# Mutating a minibinder against a GDSL esterase/lipase

The target was a GDSL esterase/lipase from Mesangiospermae.

Target sequence: MRPKIYLFGDSITEFSFDEGGWGASLANHFNRTVDVVLRGYGGYNTRWALQVLEKVFPRVEGGGEPLAVTVFFGANDACLPDRYAAFQHVPLHEYKHNLHSIVSFLKVSLVT

Starting minibinder: MKKVEFELYFPDGESVEISVPLSEEELEGGTKENPMVFIFITRDKIQIININPDGEEIEEIDVN

All structures and binding outcomes here were computed, and none was measured in an experiment.

## 1. E14D and N50Y

Binder residue E14, on strand 2, hydrogen-bonded to target H29 and rested against F30, while the binder's N50, on strand 4, had no lasting contact. With E14D and N50Y, predicted binding was about the same. The shorter aspartate lost the F30 contact but kept the hydrogen bond, which may have been enough. The starting sequence remained the working design.

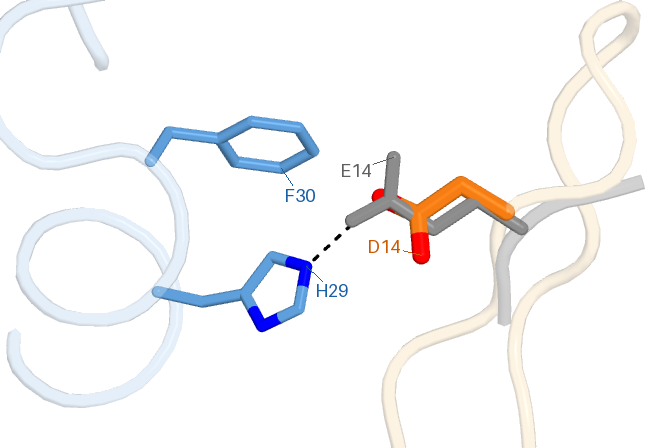
E14D beside target H29 and F30, with the old side chain gray, the new one orange and target residues blue. Dashes in these pictures mark polar contacts in a single prediction; a bond that most other predictions lack is treated as absent in the text.

## 2. D12S

D12S removed a negative charge from a binder loop position that made no regular contact with the target. The mutation was expected to neither help nor hurt. Serine also stayed clear of the target, probably explaining the result, and was not kept.

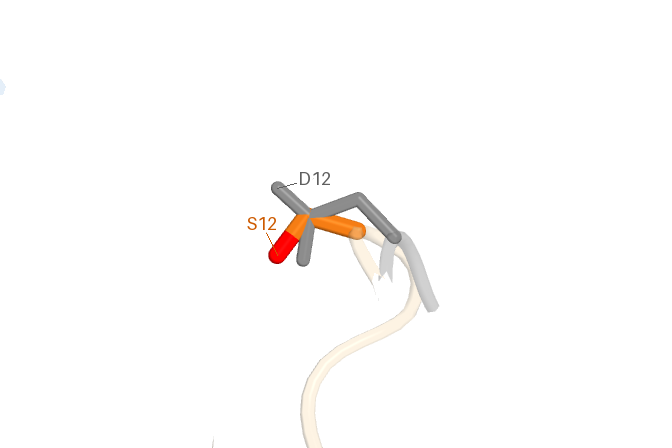
D12S, with no target residue near enough to draw.

## 3. P35T

The binder's loop residue P35 only grazed target Y95. P35T left predicted binding essentially unchanged. Threonine grazed the same tyrosine, and binder M36 picked up target F72. Proline's rigid ring seemed dispensable, though it stayed in the working design.

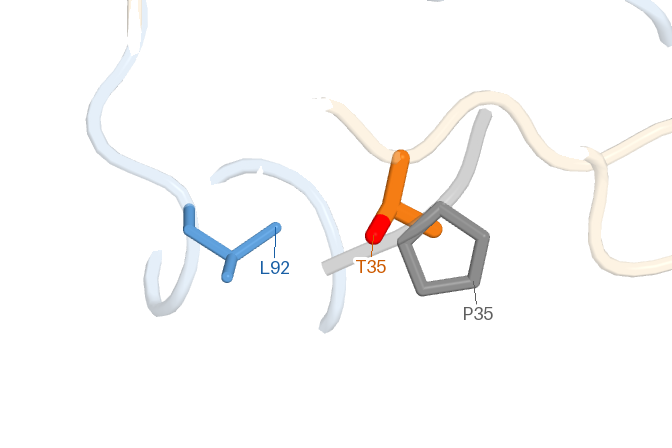
P35T near target L92.

## 4. I41Y

On binder strand 3, I41 formed a backbone hydrogen bond with target V69 and lay against V103, L106 and L110. The I41Y variant was predicted to bind about as well. Tyrosine preserved the backbone bond and traded target L110 for K107, suggesting room for a ring but no benefit from one. Isoleucine stayed.

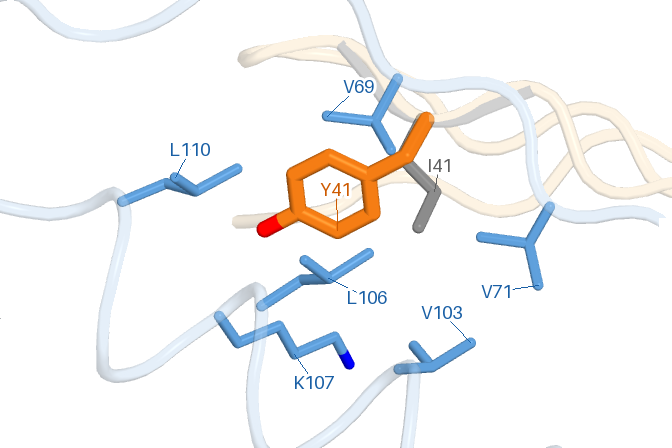
I41Y among target V69, V71, V103, L106, K107 and L110.

## 5. I39W

I39W enlarged a strand 3 residue whose backbone paired with target V71 and whose side chain met target L99 and V103. Predicted binding hardly moved. Tryptophan held the pairing and reached target H100 in place of L99, apparently an even exchange. It was not carried forward.

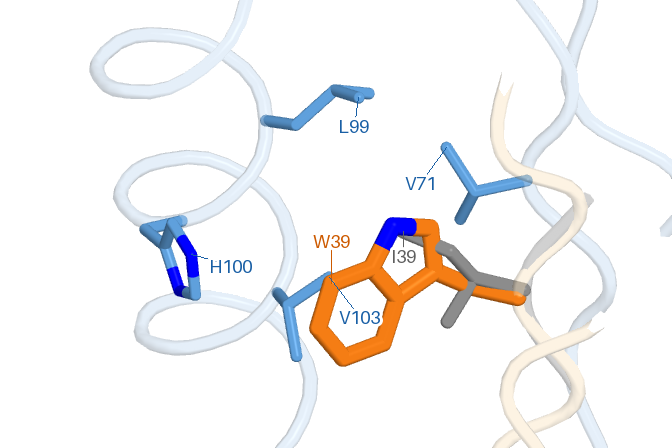
I39W with target V71, L99, H100 and V103.

## 6. I39S and T42W

I39S shortened that same neighbor of target L99 and V103, while T42W replaced a loop residue that skimmed target L67, A68 and L110. The pair was predicted to impair binding and was dropped.

Tryptophan settled against target L67 and A68, but serine retained only the backbone bond to V71. Lost hydrophobic packing at position 39 is a plausible cause, although the bulky tryptophan could also have contributed.

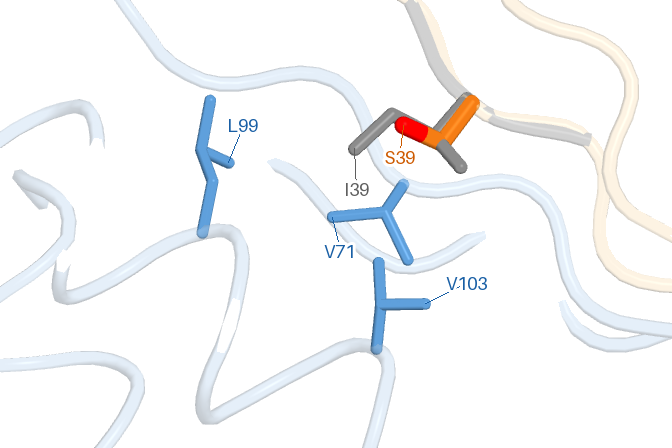
I39S with target V71, L99 and V103.

## 7. V63W

Near the binder's C-terminus, V63 brushed target K107 and V111. V63W was expected to make little difference and was set aside. Tryptophan engaged both residues more fully, while binder I46 shifted from target K107 to V103, so the larger side chain may mostly have redistributed contacts.

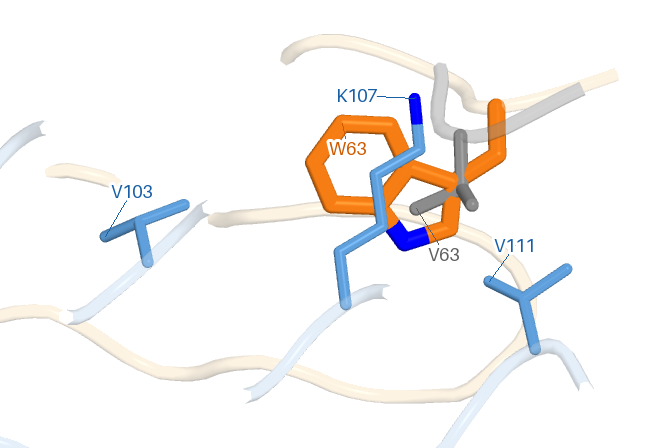
V63W beside target V103, K107 and V111.

## 8. E26M and V37Y

E26, in the binder's helix, touched target I12. On strand 3, V37 bonded through its backbone to target Y95 and contacted L99. With E26M and V37Y, the design was expected to be a comparable binder.

Methionine added target A75, and tyrosine added packing with target Y95 and K96. Losses elsewhere, including binder N34's contact with target L92, may have offset these gains. Neither mutation was kept.

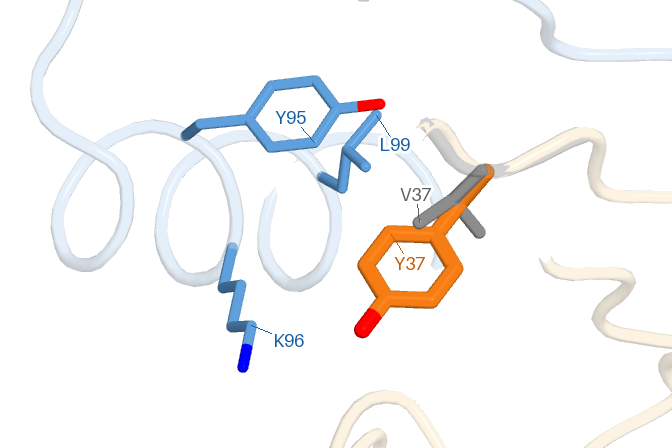
V37Y against target Y95, K96 and L99.

## 9. I18Y

I18Y placed an aromatic ring on strand 2, where isoleucine had nestled against target W22 and L26. Predicted binding was weaker, so I18 stayed.

Tyrosine touched the same pair, but the binder's V16, L22 and I39 lost contact with target L26, F72 and L99, respectively. The ring may have pushed nearby packing out of place, a cost that new backbone hydrogen bonds elsewhere apparently did not cover.

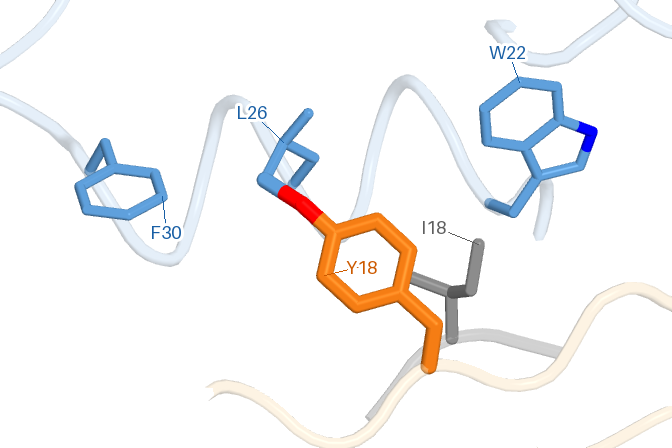
I18Y near target W22, L26 and F30.

## 10. E14D and V37T

This variant combined E14D, beside target H29 and F30, with V37T, beside target Y95 and L99. It was predicted to bind much like the working design and was not adopted.

Threonine, similar in shape to valine, kept the L99 contact and gained a further hydrogen bond to Y95 and backbone pairing with target F73. Aspartate again lost F30. The extra bonds may have offered little because polar groups must shed water to form them.

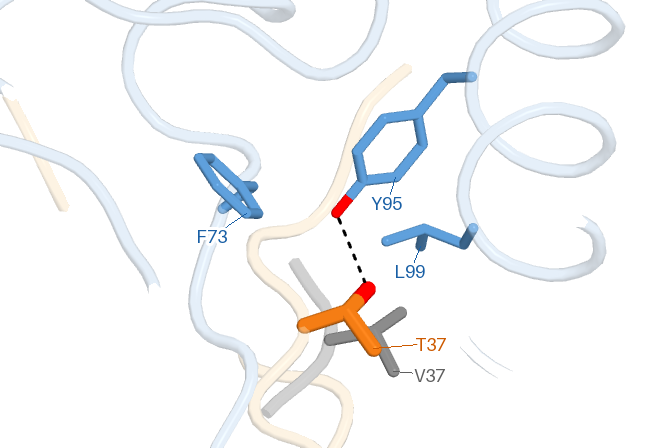
V37T with target F73, Y95 and L99.

## 11. V20A and P21A

On binder strand 2, V20 leaned on target W22, and P21 lightly touched target I12 and W22. V20A and P21A together had no clear effect on predicted binding. A20 still reached W22, while A21 had no stable contact, suggesting that neither original side chain was essential. The working design was unchanged.

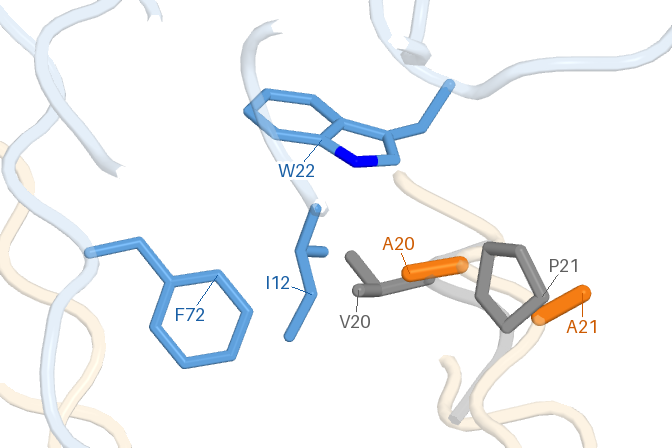
V20A and P21A near target I12, W22 and F72.

## 12. L8V and G29M

L8V trimmed a strand 1 residue touching target L26, and G29M added a side chain to a loop position that just reached target A78. Predicted binding stayed level. Valine lost L26, while methionine found target A75. The effects may have cancelled or both been small, and neither mutation was retained.

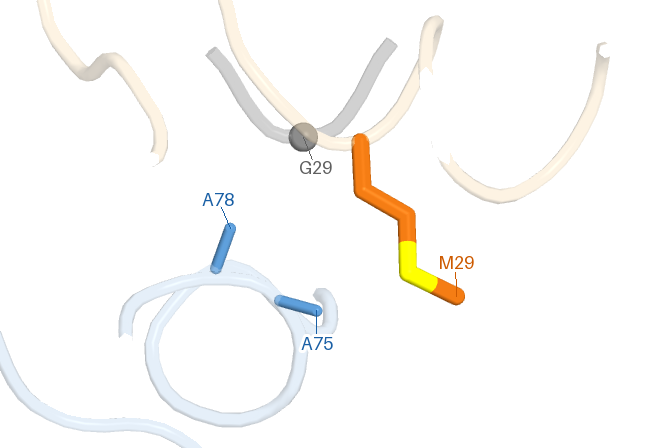
G29M beside target A75 and A78.

## 13. I39L

I39L moved the branch point of the strand 3 side chain lying against target L99 and V103. This mutation was predicted to improve binding and entered the working design.

Leucine kept the backbone bond with target V71 and now packed against V71 itself instead of those helix residues. Since tryptophan had brought no gain and the serine variant had fared worse, hydrophobic shape probably mattered more here than size.

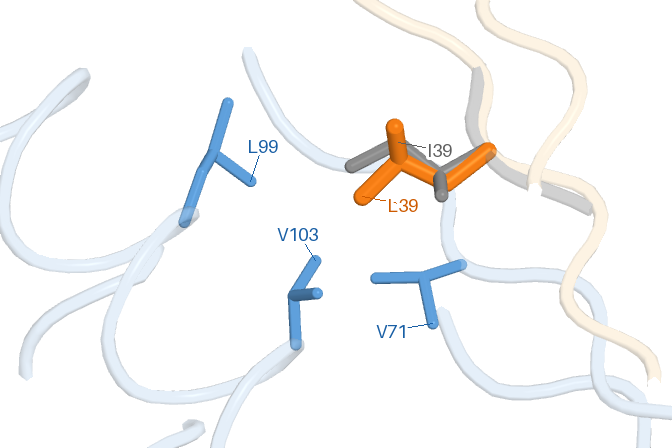
I39L among target V71, L99 and V103.

## 14. E14Q and E25L

Binder E14 hydrogen-bonded to target H29 and lay against both H29 and F30, whereas E25, in the binder's helix, had no consistent partner. E14Q with E25L was expected to be neutral and was left behind. Glutamine kept the hydrogen bond, implying that it did not require a negative charge, and leucine stayed off the interface.

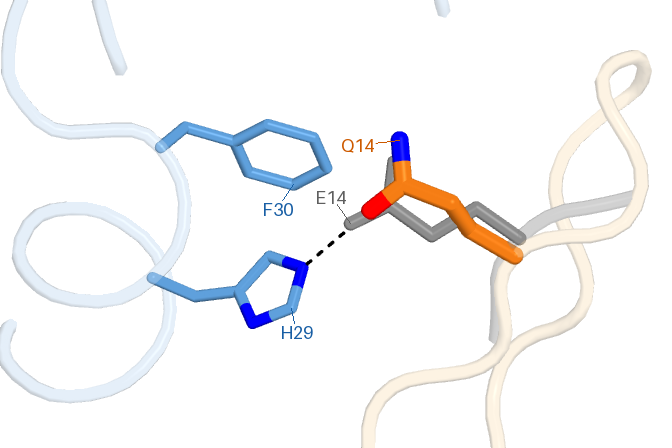
E14Q beside target H29 and F30.

## 15. V37S and L39I

V37S shrank the binder residue touching target L99, and L39I reverted the leucine resting on target V71. The variant was predicted to bind worse, so V37 and L39 remained.

Serine kept its backbone bond to target Y95 but lost L99, while isoleucine returned to target L99 and V103. Undoing the earlier gain could explain the decline, leaving serine's share uncertain.

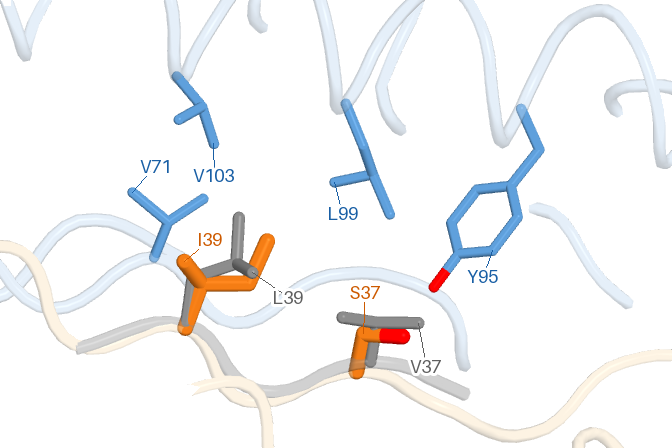
L39I and V37S with target V71, Y95, L99 and V103.

## 16. S19E

S19, on binder strand 2, made only glancing contact with target W22. After S19E, predicted binding was much the same. Glutamate remained just as peripheral, its charge apparently finding no partner, and it was not kept.

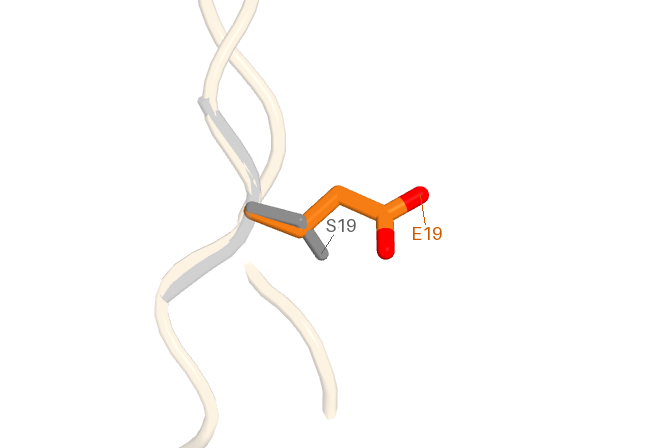
S19E, with no target residue close enough to show.

## 17. S19D and E26Q

S19D altered the same position at the edge of target W22, and E26Q neutralized a helix residue now touching target I12 and A75. This variant was predicted to bind no better or worse. Both replacements preserved the old contacts, suggesting that charge mattered little at these sites. The working design still carried only I39L.

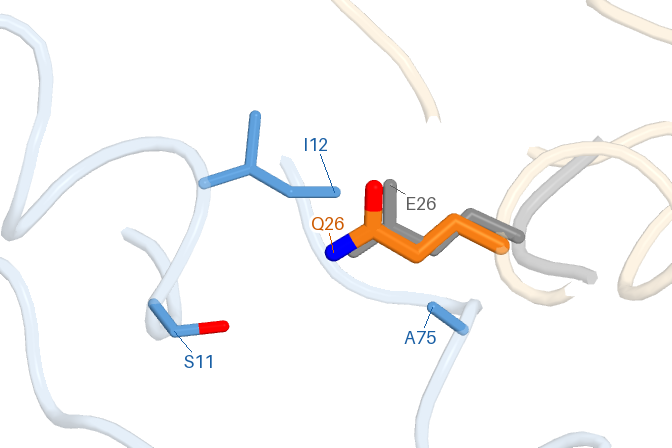
E26Q near target S11, I12 and A75.

## 18. G30N and N34Y

In the binder loop before strand 3, G30 had no persistent contact, while N34 touched target L92 and hydrogen-bonded to K96. With G30N and N34Y, predicted binding was stronger, and both joined the working design.

Tyrosine gave up the K96 bond but spread across target D77, A78, L92 and Y95 and hydrogen-bonded to the backbone of V90. A broad ring with a polar tip plausibly suited this mixed surface. N30 found no regular partner, but it may have influenced the loop's shape, so the gain cannot be assigned to tyrosine alone.

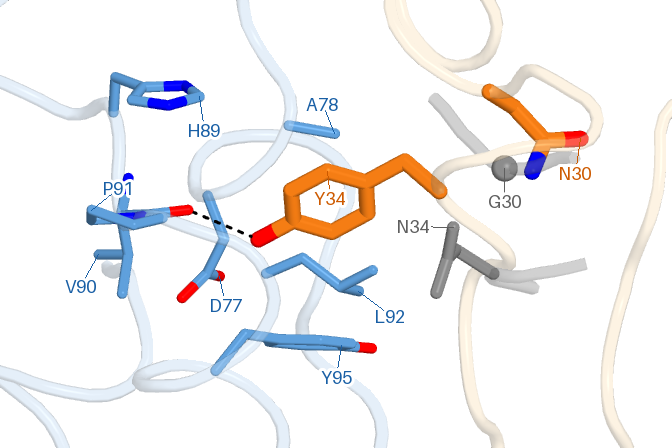
N34Y and G30N with target D77, A78, H89, V90, P91, L92 and Y95.

## 19. F10I and V63L

F10I replaced a strand 1 ring that sat against target I5, F30 and L67, and V63L changed a tail residue now contacting target K107. The pair was expected to help and was carried forward.

Isoleucine kept F30 and L67 but lost I5, and leucine only brushed K107. Elsewhere, binder P11 and V20 gained target L67 and F72, respectively, and binder N30 bonded to the backbone of target G74, while other contacts disappeared. The binder may have settled differently, but the contacts do not clearly explain the gain.

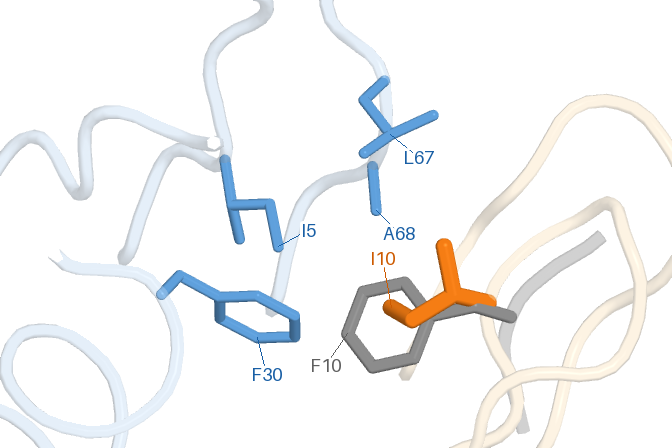
F10I among target I5, F30, L67 and A68.

## What this target wants from a binder

The best design combined F10I, G30N, N34Y, I39L and V63L. It was predicted to bind far better than the start, with a confidently modelled interface.

Final sequence: MKKVEFELYIPDGESVEISVPLSEEELEGNTKEYPMVFLFITRDKIQIININPDGEEIEEIDLN

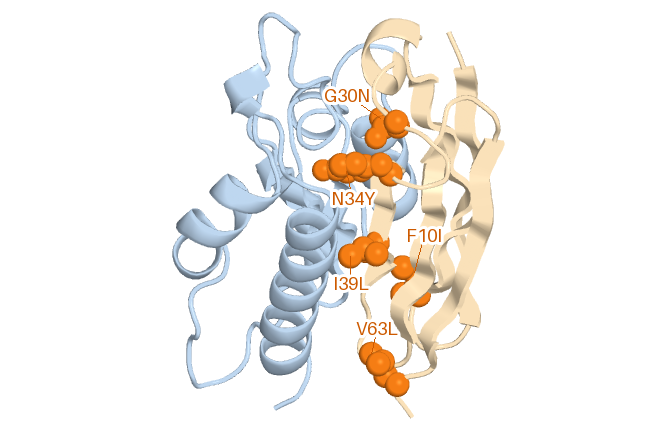
The final complex, with the target pale blue, the binder pale orange and side chains that differ from the start as orange spheres.

The predictions favor an interface built around binder strand 3, where V37, L39 and I41 pair backbones with target F73, V71 and V69. Leucine was the best side chain tried at 39, while 37 tolerated threonine or tyrosine and 41 tolerated tyrosine. The binder's M36, F38 and F40 supplied further hydrophobic packing but were never varied.

Around that strand, the predictions favor aliphatic side chains at binder positions 10, 16, 18, 20 and 22, covering target I12, W22, L26, F30, L67 and F72, though 16 and 22 went untested. Glutamate, aspartate and glutamine at 14 all bonded to target H29. Binder Y34, reaching toward target L92 and Y95, was favored together with N30, and I10 together with L63.

The modelled results argue against tyrosine at 18 and, less certainly, serine at 37 or 39 and tryptophan at 42. Peripheral charge changes made little difference, and added bulk often just rearranged contacts. Above all, the predictions favor intact strand pairing backed by hydrophobic side chains of a fitting shape.